# Side chains of a three-helix minibinder at the last strand of pneumococcal N-acetylneuraminate epimerase

## The edge strand and its surroundings

A glutamate in the last strand of the target marks the centre of this site: its backbone is open to pairing by another strand, and its side chain places a negative charge beside largely nonpolar neighbours. The target is N-acetylneuraminate epimerase from *Streptococcus pneumoniae*, an enzyme that interconverts the two anomers of the sialic acid N-acetylneuraminate; the sequence shown may be one domain of it. The binder is a 78-residue minibinder.

Target sequence: MFNIETQELFKKSDFPVSGRGQGLSVKYQNELYYLGGANNEAYLDGYKYSLKKDKWEKLEFELPSSVLGASSIQINESGLLILGGFNEIVYNKAVIDLATPGYREEYFSKGRDFFNWNRSMRILDLETGKVKIIANDERFALCGAGFLKTDNGYYVVSGECSPGRRTSDILLLEEEM

Starting binder sequence: MEDFSRIRYVPFEIEELIKFVEDIEKRRRDEKTKKEKIQLAFLLLKAAFYKAEEDGDDDEEERERLEEAFNKLIRLFL

Predicted structure:
């Protein structure tokens, strides 16, 4: 009996690109936004769901770079701060190359320069789709990091620094006053 | 959105992390501040466990203390 609306959403919502994972989900203007993600390819598009319309609609904008595996913080109603994520070109090629028997060990032996995970801290305007880069640092090239705003600034905690490799590093990012 | 003026590594100090968790329970705080500190403590303790696994030769007593701190944090969250 509990959570009837959630069960109805699962039954009614037919996410138009099934099988996507590790995109970004965020609420904006009473709609659920789902950005990017991947299956056989890393996507730059997104969709929004409105319970009122009971409908998924493709967003009118595309991302300039992938958010696959990225972390995010919604910093105001329309602003989404985005940390890390896969490079879509490298990811898409890897999906093809990993079909080759025995390639997996070679793939995971490559360095961070090969994977080229995103080093730019991005802020996405959910209304317009415009992206501003507000910082660049090699240490931002992470997937699955903890990402939390506190009164002391933004913490970036652990995550993967390349496929199959984790970091225990903890960063504190302080805003200019 | 403001630019980040400073990016610093937070030193990994097991004793400081354990004290941080214990202080959450000891101090009176508004609910928002307490929730924020609990969330941060979970992330920091997760990083401490990852660090311990990377080192392989960790002080077993410190691991037990980290587990105790984690259990205290779980009780505060629940």
């Amino acid at each position: 009996m509990f959570n009837i609306e959630t069960q109805e959403l699962f039954k009614k919502s037919d996410f138009p690109v099934s099988g996507r994972g590790q995109g970004l989900s965020v609420k904006y203007q009473n709609e659920l936004y789902y950005l990017g993600g991947a299956n056989n390819e890393a996507y730059l598009d997104g969709y929004k769901y409105s319970l009122k319309k009971d409908k998924w609609e493709k967003l009118e904008f595309e991302l300039p770079s992938s958010v696959l595996g990225a972390s995010s913080i919604q910093i105001n109603e329309s602003g989404l701060l985005i940390l890390g994520g896969f490079n879509e070109i490298v990811y898409n090629k890897a999906v093809i190359d990993l079909a080759t028997p025995g390639y997996r060990e070679e793939y995971f032996s490559k360095g961070r320069d090969f994977f080229n995970w995103n080093r730019s801290m991005r802020i996405l305007d959910l209304e317009t789709g415009k992206v501003k880069i507000i910082a660049n640092d090699e240490r931002f090239a992470l997937c699955g990091a903890g990402f939390l705003k506190t009164d002391n600034g933004y913490y970036v905690v652990s995550g993967e620094c390349s496929p199959g490799r984790r970091t225990s590093d903890i960063l504190l990012l302080e805003e200019e006053m | 959105m403001e630019d980040f003026s400073r990016i610093r590594y937070v030193p990994f100090e097991i004793e400081e992390l354990i004290k941080f968790v214990e202080d959450i329970e000891k101090r009176r705080r508004d609910e928002k501040t307490k929730k924020e500190k609990i969330q941060l403590a979970f992330l920091l303790l997760k990083a401490a466990f990852y660090k311990a696994e990377e080192d392989g030769d960790d002080d077993e007593e410190e691991r037990e203390r980290l587990e105790e701190a984690f259990n205290k944090l779980i009780r505060l969250f629940l």

That glutamate is target residue E174. In the starting model, binder strand 1 lies alongside it, and the backbones of binder residues S5 and R6 both hydrogen-bond with the backbone of E174. Further along, binder R8 and V10 make the same kind of bond with target L172 and I170. Ahead of the strand, binder M1 and F4 reach a nonpolar patch that includes target I134 and Y154. On the other side, binder helix 2 covers target L148, Y155 and V157, and its far end approaches target R166 and S168.

Each variant below is compared with the reference, meaning the best design so far, and replaces it only if predicted to bind better. The structures and the binding effects are both computed estimates, and experiments would be needed to confirm them.

## Nonpolar patch, helix 2 and strand 1

The first variant carries F4N, in the loop ahead of strand 1. Engineered into the reference, the substitution is predicted to preserve binding to the target, so the reference stays as it was. F4 packs against target M121, I134, Y154, L173 and E175, whereas N4 makes only slight contact with target N136. Binder M1 also loses L81 and I123, and the S5 backbone bond to E174 disappears. Asparagine is small and polar, a poor match for a nonpolar patch, so the contacts alone do not explain why the prediction holds steady.

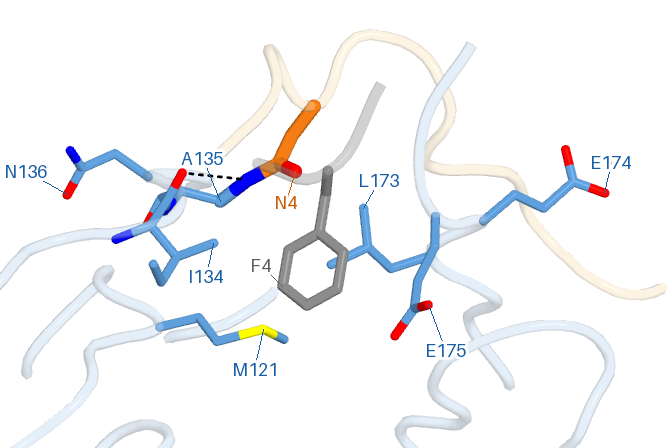
Close-up of F4N, with the old side chain in gray, the new one in orange and target residues, including M121, I134, N136 and L173, in blue. In every panel, a dashed line is a polar contact in that particular model; a bond that most other predictions lack is treated as absent in the text.

The next substitution is L40V, on helix 2. Its predicted consequence is that binding worsens, and the reference is retained. L40 packs against target L148 and Y155; V40 keeps only a marginal contact with L148 and loses Y155. Valine is still nonpolar but shorter, so the likely reason is that it covers less of this surface.

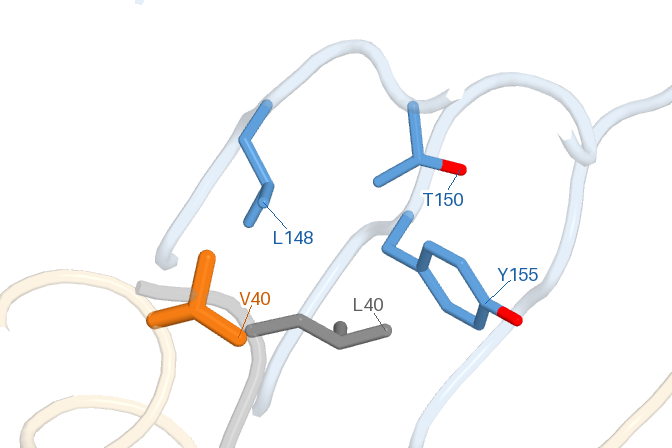
Close-up of L40V with target residues L148, T150 and Y155.

The third variant carries Y9R, in strand 1. In relation to the reference, the binder is predicted to be greatly improved in binding, and R9 is carried forward in the new reference. Y9 packs against target R139, D169 and L171. R9 gives up R139 and L171 but forms a salt bridge with D169. The pairing of opposite charges probably contributes to the gain, as does the removal of an aromatic ring from beside the positively charged R139. Elsewhere, binder K46 gains a side-chain hydrogen bond to the backbone of G144 and Y50 gains G159, while L44 loses I170.

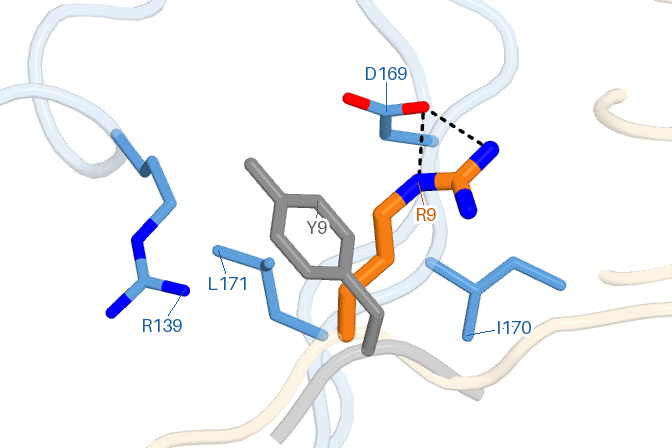
Close-up of Y9R with target residues R139, D169, I170 and L171.

## The N-terminal loop and the centre of helix 2

E2L changes the second residue of the N-terminal loop. Engineered into the reference, it is predicted to preserve binding, and the reference does not change. E2 makes only slight contact with target I134, while L2 packs against L81, I123, I134, Y154 and E175. The nonpolar side chain suits this patch, but binder F4 loses E174, and the S5 side chain loses its hydrogen bonds to the backbones of E174 and E175. These losses may offset the gain.

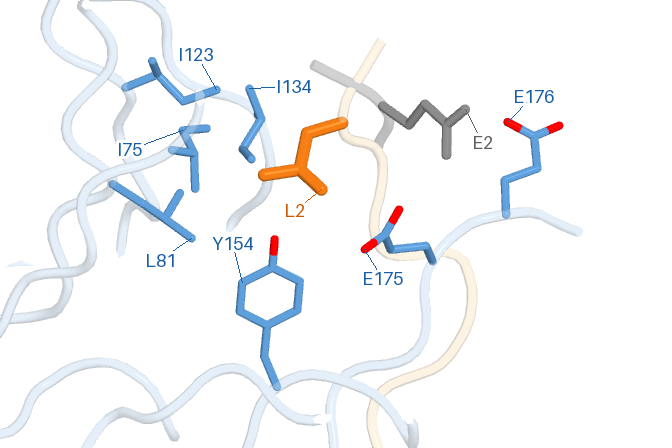
Close-up of E2L with target residues that include L81, I123, I134, Y154 and E175.

The next variant carries L43M, on the face of helix 2 that meets the target. Binding is predicted to worsen, and L43 stays in the reference. L43 packs against target G146, L148 and V157. M43 keeps all of these and adds F147, so the modelled contacts do not explain the loss. Both side chains are nonpolar and of similar size, which suggests a position sensitive to side-chain shape as well as polarity.

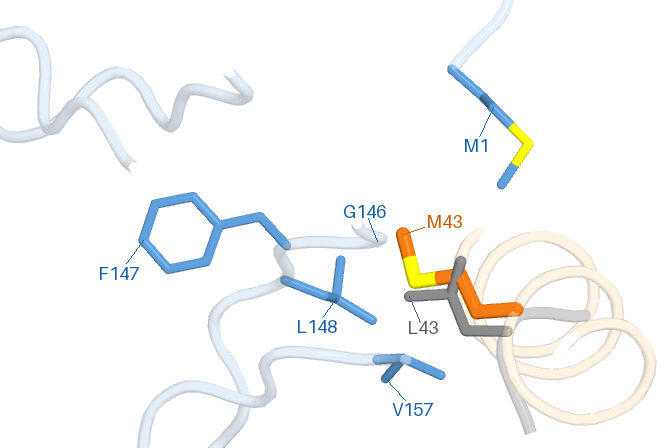
Close-up of L43M with target residues M1, G146, F147, L148 and V157.

D3K reverses the charge at the third residue of the loop. In relation to the reference, the binder is predicted to be unchanged in binding, and D3 is kept. The contact of D3 is a hydrogen bond between its backbone and that of target E176. K3 retains this bond, and its side chain also packs against I134. Because the main contact belongs to the backbone, the identity of the side chain may matter little here.

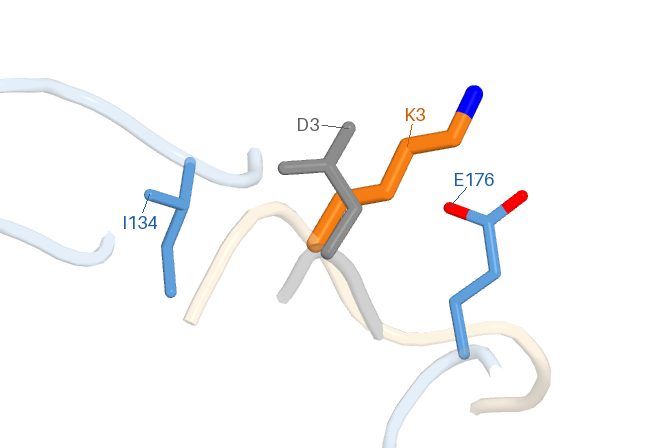
Close-up of D3K with target residues I134 and E176.

F4H returns to the nonpolar patch. Engineered into the reference, this substitution is predicted to loosen binding, and F4 remains. F4 packs against target M121, I134, Y154, L173, E174 and E175; H4 leaves them all and only grazes D137. The D3 backbone bond to E176 is lost, as are the S5 hydrogen bonds to E174, although R8 gains a salt bridge with E174. The lost patch cannot be the whole explanation, since F4N gives it up too without a predicted penalty. One difference is that F4N does not lose the D3 bond.

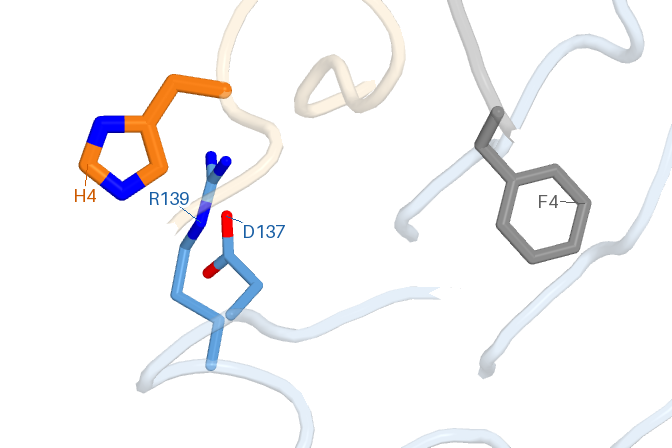
Close-up of F4H, the old binder laid onto the new pose, with target residues D137 and R139.

## The far end of helix 2 and the neighbouring loop

Y50D lies toward the far end of helix 2. Its predicted effect is that binding worsens, and Y50 is kept. Y50 packs against target S158, G159, R166 and S168, while D50 retains only R166. The negative charge might be expected to suit this arginine, but no salt bridge between them appears in the model. Binder E53 loses its salt bridge with R166 as E54 gains one, and K46 loses its bond to G144. A plausible reason for the decline is that the small aspartate cannot replace the broad contact of the aromatic ring.

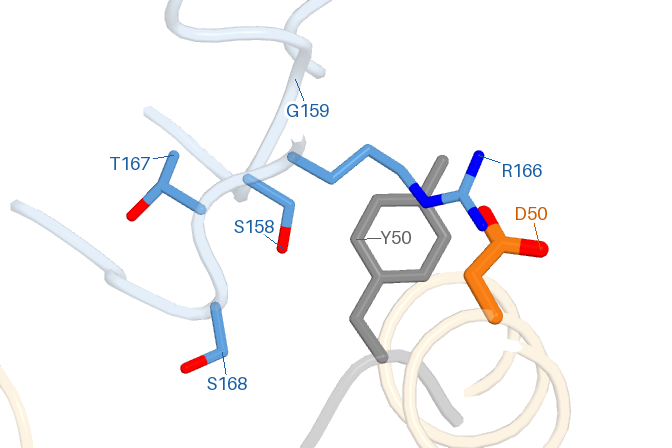
Close-up of Y50D with target residues S158, G159, R166, T167 and S168.

D3H tests the loop position again. Carrying it, the binder is predicted to match the reference in binding, and D3 is kept. The backbone bond to target E176 persists, and the side chain of H3 also packs against E176. Like D3K, this change leaves the backbone contact intact, consistent with a position that tolerates different side chains.

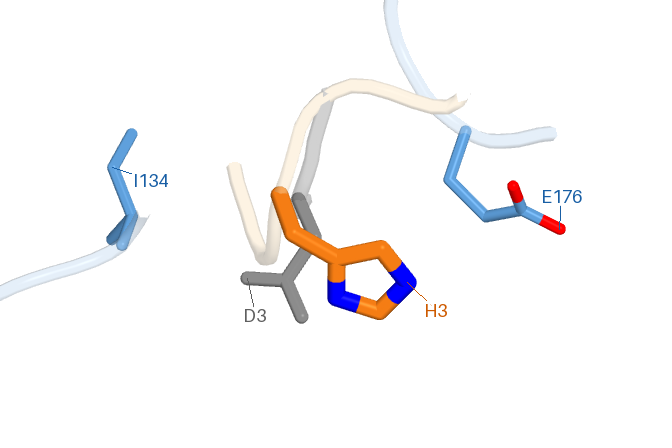
Close-up of D3H with target residues I134 and E176.

E54W replaces an acid near the end of helix 2 with a large aromatic. Engineered into the reference, the substitution is predicted to loosen binding severely, so E54 stays. The E54 side chain hydrogen-bonds to target S168, at both its side chain and its backbone. W54 settles on no part of the target, and Y50 loses G159. Tryptophan is bulky and mostly nonpolar, so it probably cannot stand in for the acid beside a polar serine.

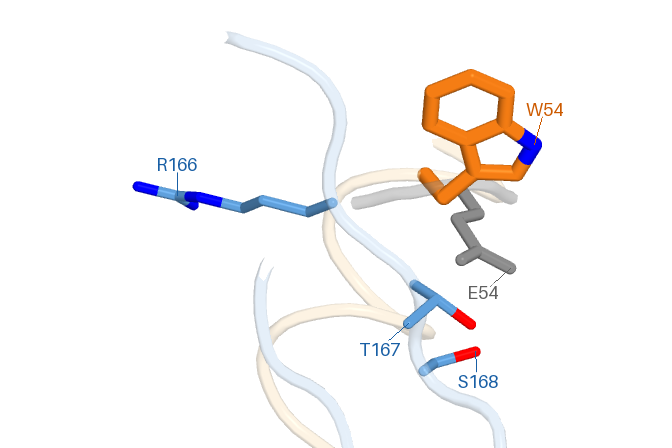
Close-up of E54W with target residues R166, T167 and S168.

## The helix 2 leucines and the nonpolar patch

L40E places a charge on the nonpolar face of helix 2. Binding is predicted to worsen by a large margin, and L40 is retained. L40 packs against target L148 and Y155. With E40, the model no longer places the binder reliably, so no replacement contact can be read from it. A charged side chain is a poor match for this nonpolar contact, and the milder predicted loss with L40V fits the same view: the site favours a nonpolar side chain of sufficient length.

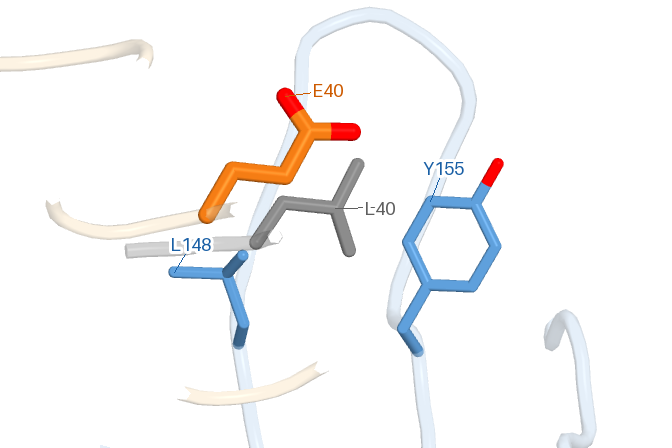
Close-up of L40E with target residues L148 and Y155.

F4W puts a larger aromatic at the nonpolar patch. In relation to the reference, the binder is predicted to be impaired in binding, and F4 stays. W4 keeps target I134, Y154 and E175 but loses M121, L173 and E174. The D3 backbone bond to E176 is lost again, as in F4H, along with an S5 side-chain bond to the backbone of E175. Aromaticity alone is evidently not enough in the model; the extra bulk of tryptophan may disturb the neighbouring loop.

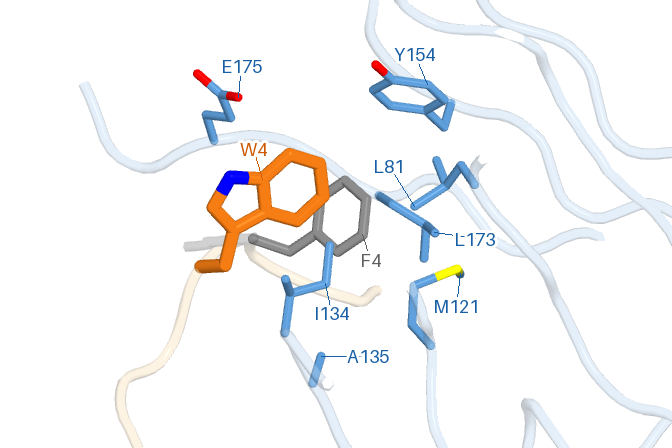
Close-up of F4W with target residues that include M121, I134, Y154, L173 and E175.

L44A trims another leucine of helix 2. Engineered into the reference, it is predicted to loosen binding greatly, and L44 is kept. L44 makes only light contact with target V157 and I170, and with A44 the position of the binder can no longer be modelled with confidence. Alanine offers less nonpolar surface, but contacts this slight do not account for so large a predicted loss.

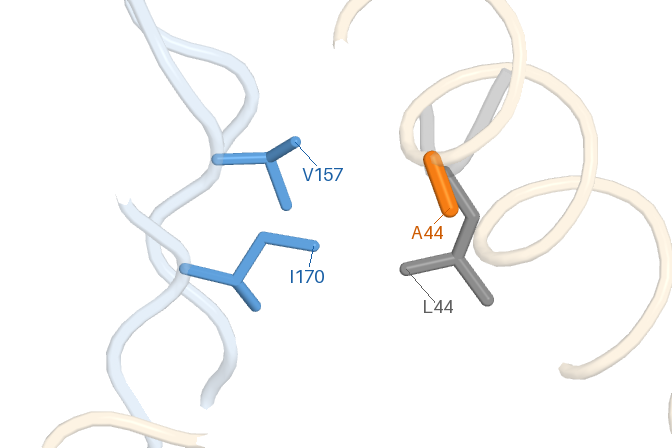
Close-up of L44A with target residues V157 and I170.

## Strand 1, the start of helix 2 and the binder's interior

R8F exchanges a positive charge for an aromatic ring in strand 1. Binding is predicted to worsen, and R8 remains in the reference. The backbone bond to target L172 is present in both models, but the side chain shifts from L172 to E174. Phenylalanine has no charge to offer that glutamate, which may be why the new contact does not compensate.

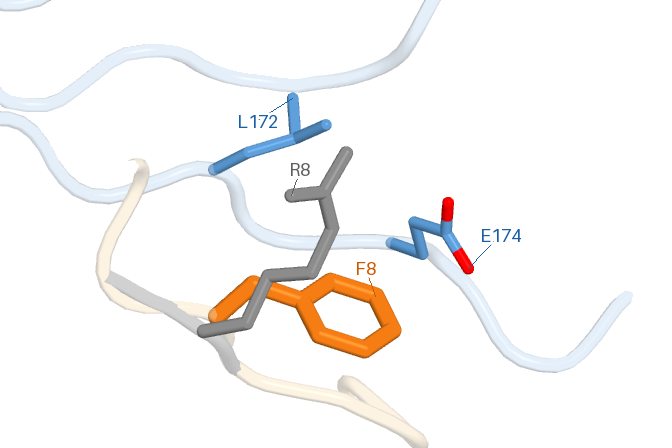
Close-up of R8F with target residues L172 and E174.

E36Q neutralises an acid near the start of helix 2. In relation to the reference, the binder is predicted to be improved in binding, and Q36 joins R9 in the new reference. E36 packs against target T150 and hydrogen-bonds to the backbone of D151, while its negative charge sits close to that of the D151 side chain. Q36 keeps both contacts without the charge, so relief of repulsion is the likely reason. Binder E2 also gains a salt bridge with target K132.

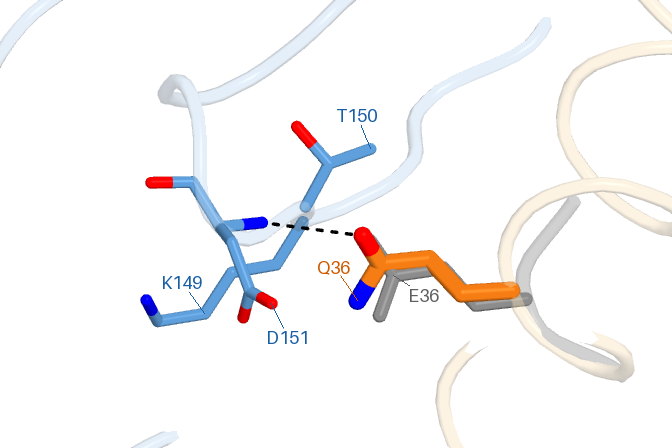
Close-up of E36Q with target residues K149, T150 and D151.

E2L is then tried again, now in the reference that carries Q36. Engineered into it, the substitution is predicted to preserve binding, and E2 is kept. L2 gives up the salt bridge with target K132 and packs instead against L81, I134, Y154 and E175. Binder M1 loses L81, I123 and Y154, while R6 gains a salt bridge with E174. Nonpolar contact appears to be traded for a charge pair, with little net effect.

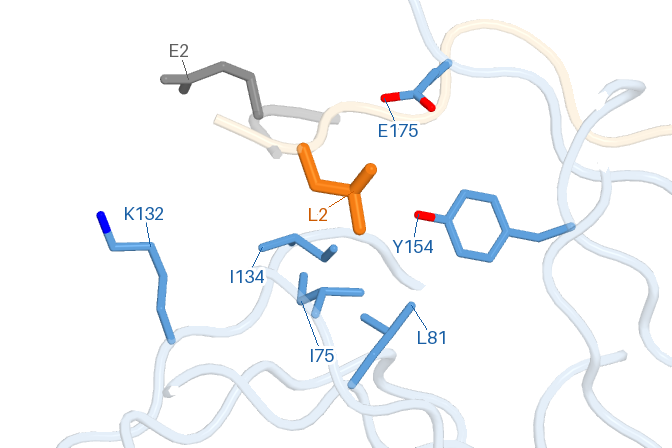
Close-up of E2L in the later reference, with target residues that include L81, K132, I134, Y154 and E175.

F77M lies in helix 3, away from the interface. Binding is predicted to worsen, and F77 stays. Neither F77 nor M77 touches the target in a lasting way, so any effect must be indirect. K46 loses its bond to the backbone of G144, Y50 loses G159, and E54 loses its bond to the backbone of S168, while V10 gains L172 and L44 gains I170. The contacts do not show how a change in helix 3 would lead to these shifts.

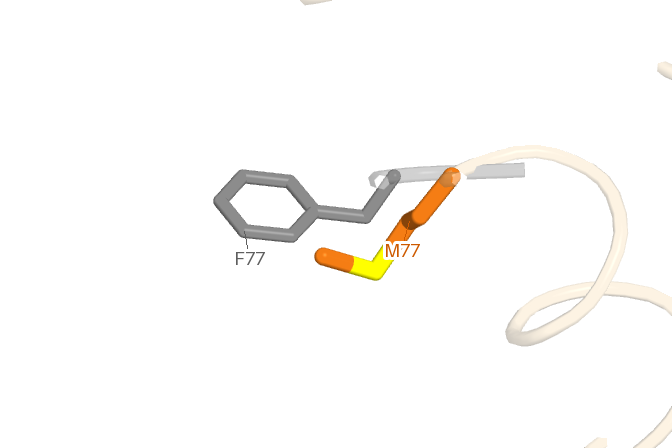
Close-up of F77M, with no target residue close enough to be drawn.

## The final interface and what the target favours

The best design overall is the starting binder with Y9R plus E36Q, predicted to bind far better than the start.

Final binder sequence: MEDFSRIRRVPFEIEELIKFVEDIEKRRRDEKTKKQKIQLAFLLLKAAFYKAEEDGDDDEEERERLEEAFNKLIRLFL

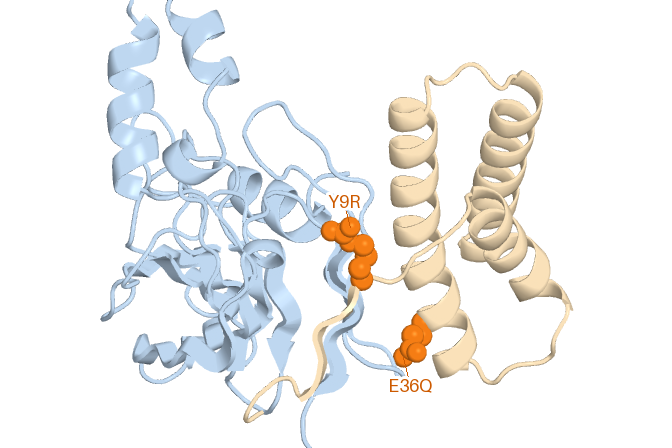
The whole final complex, with the target in pale blue, the binder in pale orange and the side chains that differ from the start as orange spheres.

The predictions favour a binder that pairs its backbone with the target's last strand, from I170 to E176, and chooses its side chains according to the charges alongside. Arginine is favoured at position 9, where it meets target D169, and at position 8 it is preferred to phenylalanine. At position 36, uncharged glutamine is preferred to glutamate beside target D151. The lesson is to place positive charge near the target's acids and to avoid a negative one there.

Helix 2 needs nonpolar side chains at its centre. Leucine is favoured at positions 40, 43 and 44 over every replacement tried, with the largest predicted losses coming from a charge at 40 and a cut to alanine at 44. Toward the end of the helix, the predictions favour tyrosine at 50, over target S158 and R166, and glutamate at 54, bonded to target S168. A bulky aromatic at 54 is best avoided.

The N-terminal loop is more forgiving. Position 3 tolerates aspartate, lysine or histidine while its backbone bonds to target E176, and position 2 accepts glutamate or leucine. Position 4 is less clear: phenylalanine is preferred to histidine and tryptophan, yet asparagine is predicted to do about as well, though it was tested only before Y9R was in place. Finally, F77 is a reminder that a residue without target contacts can still matter to the predicted result.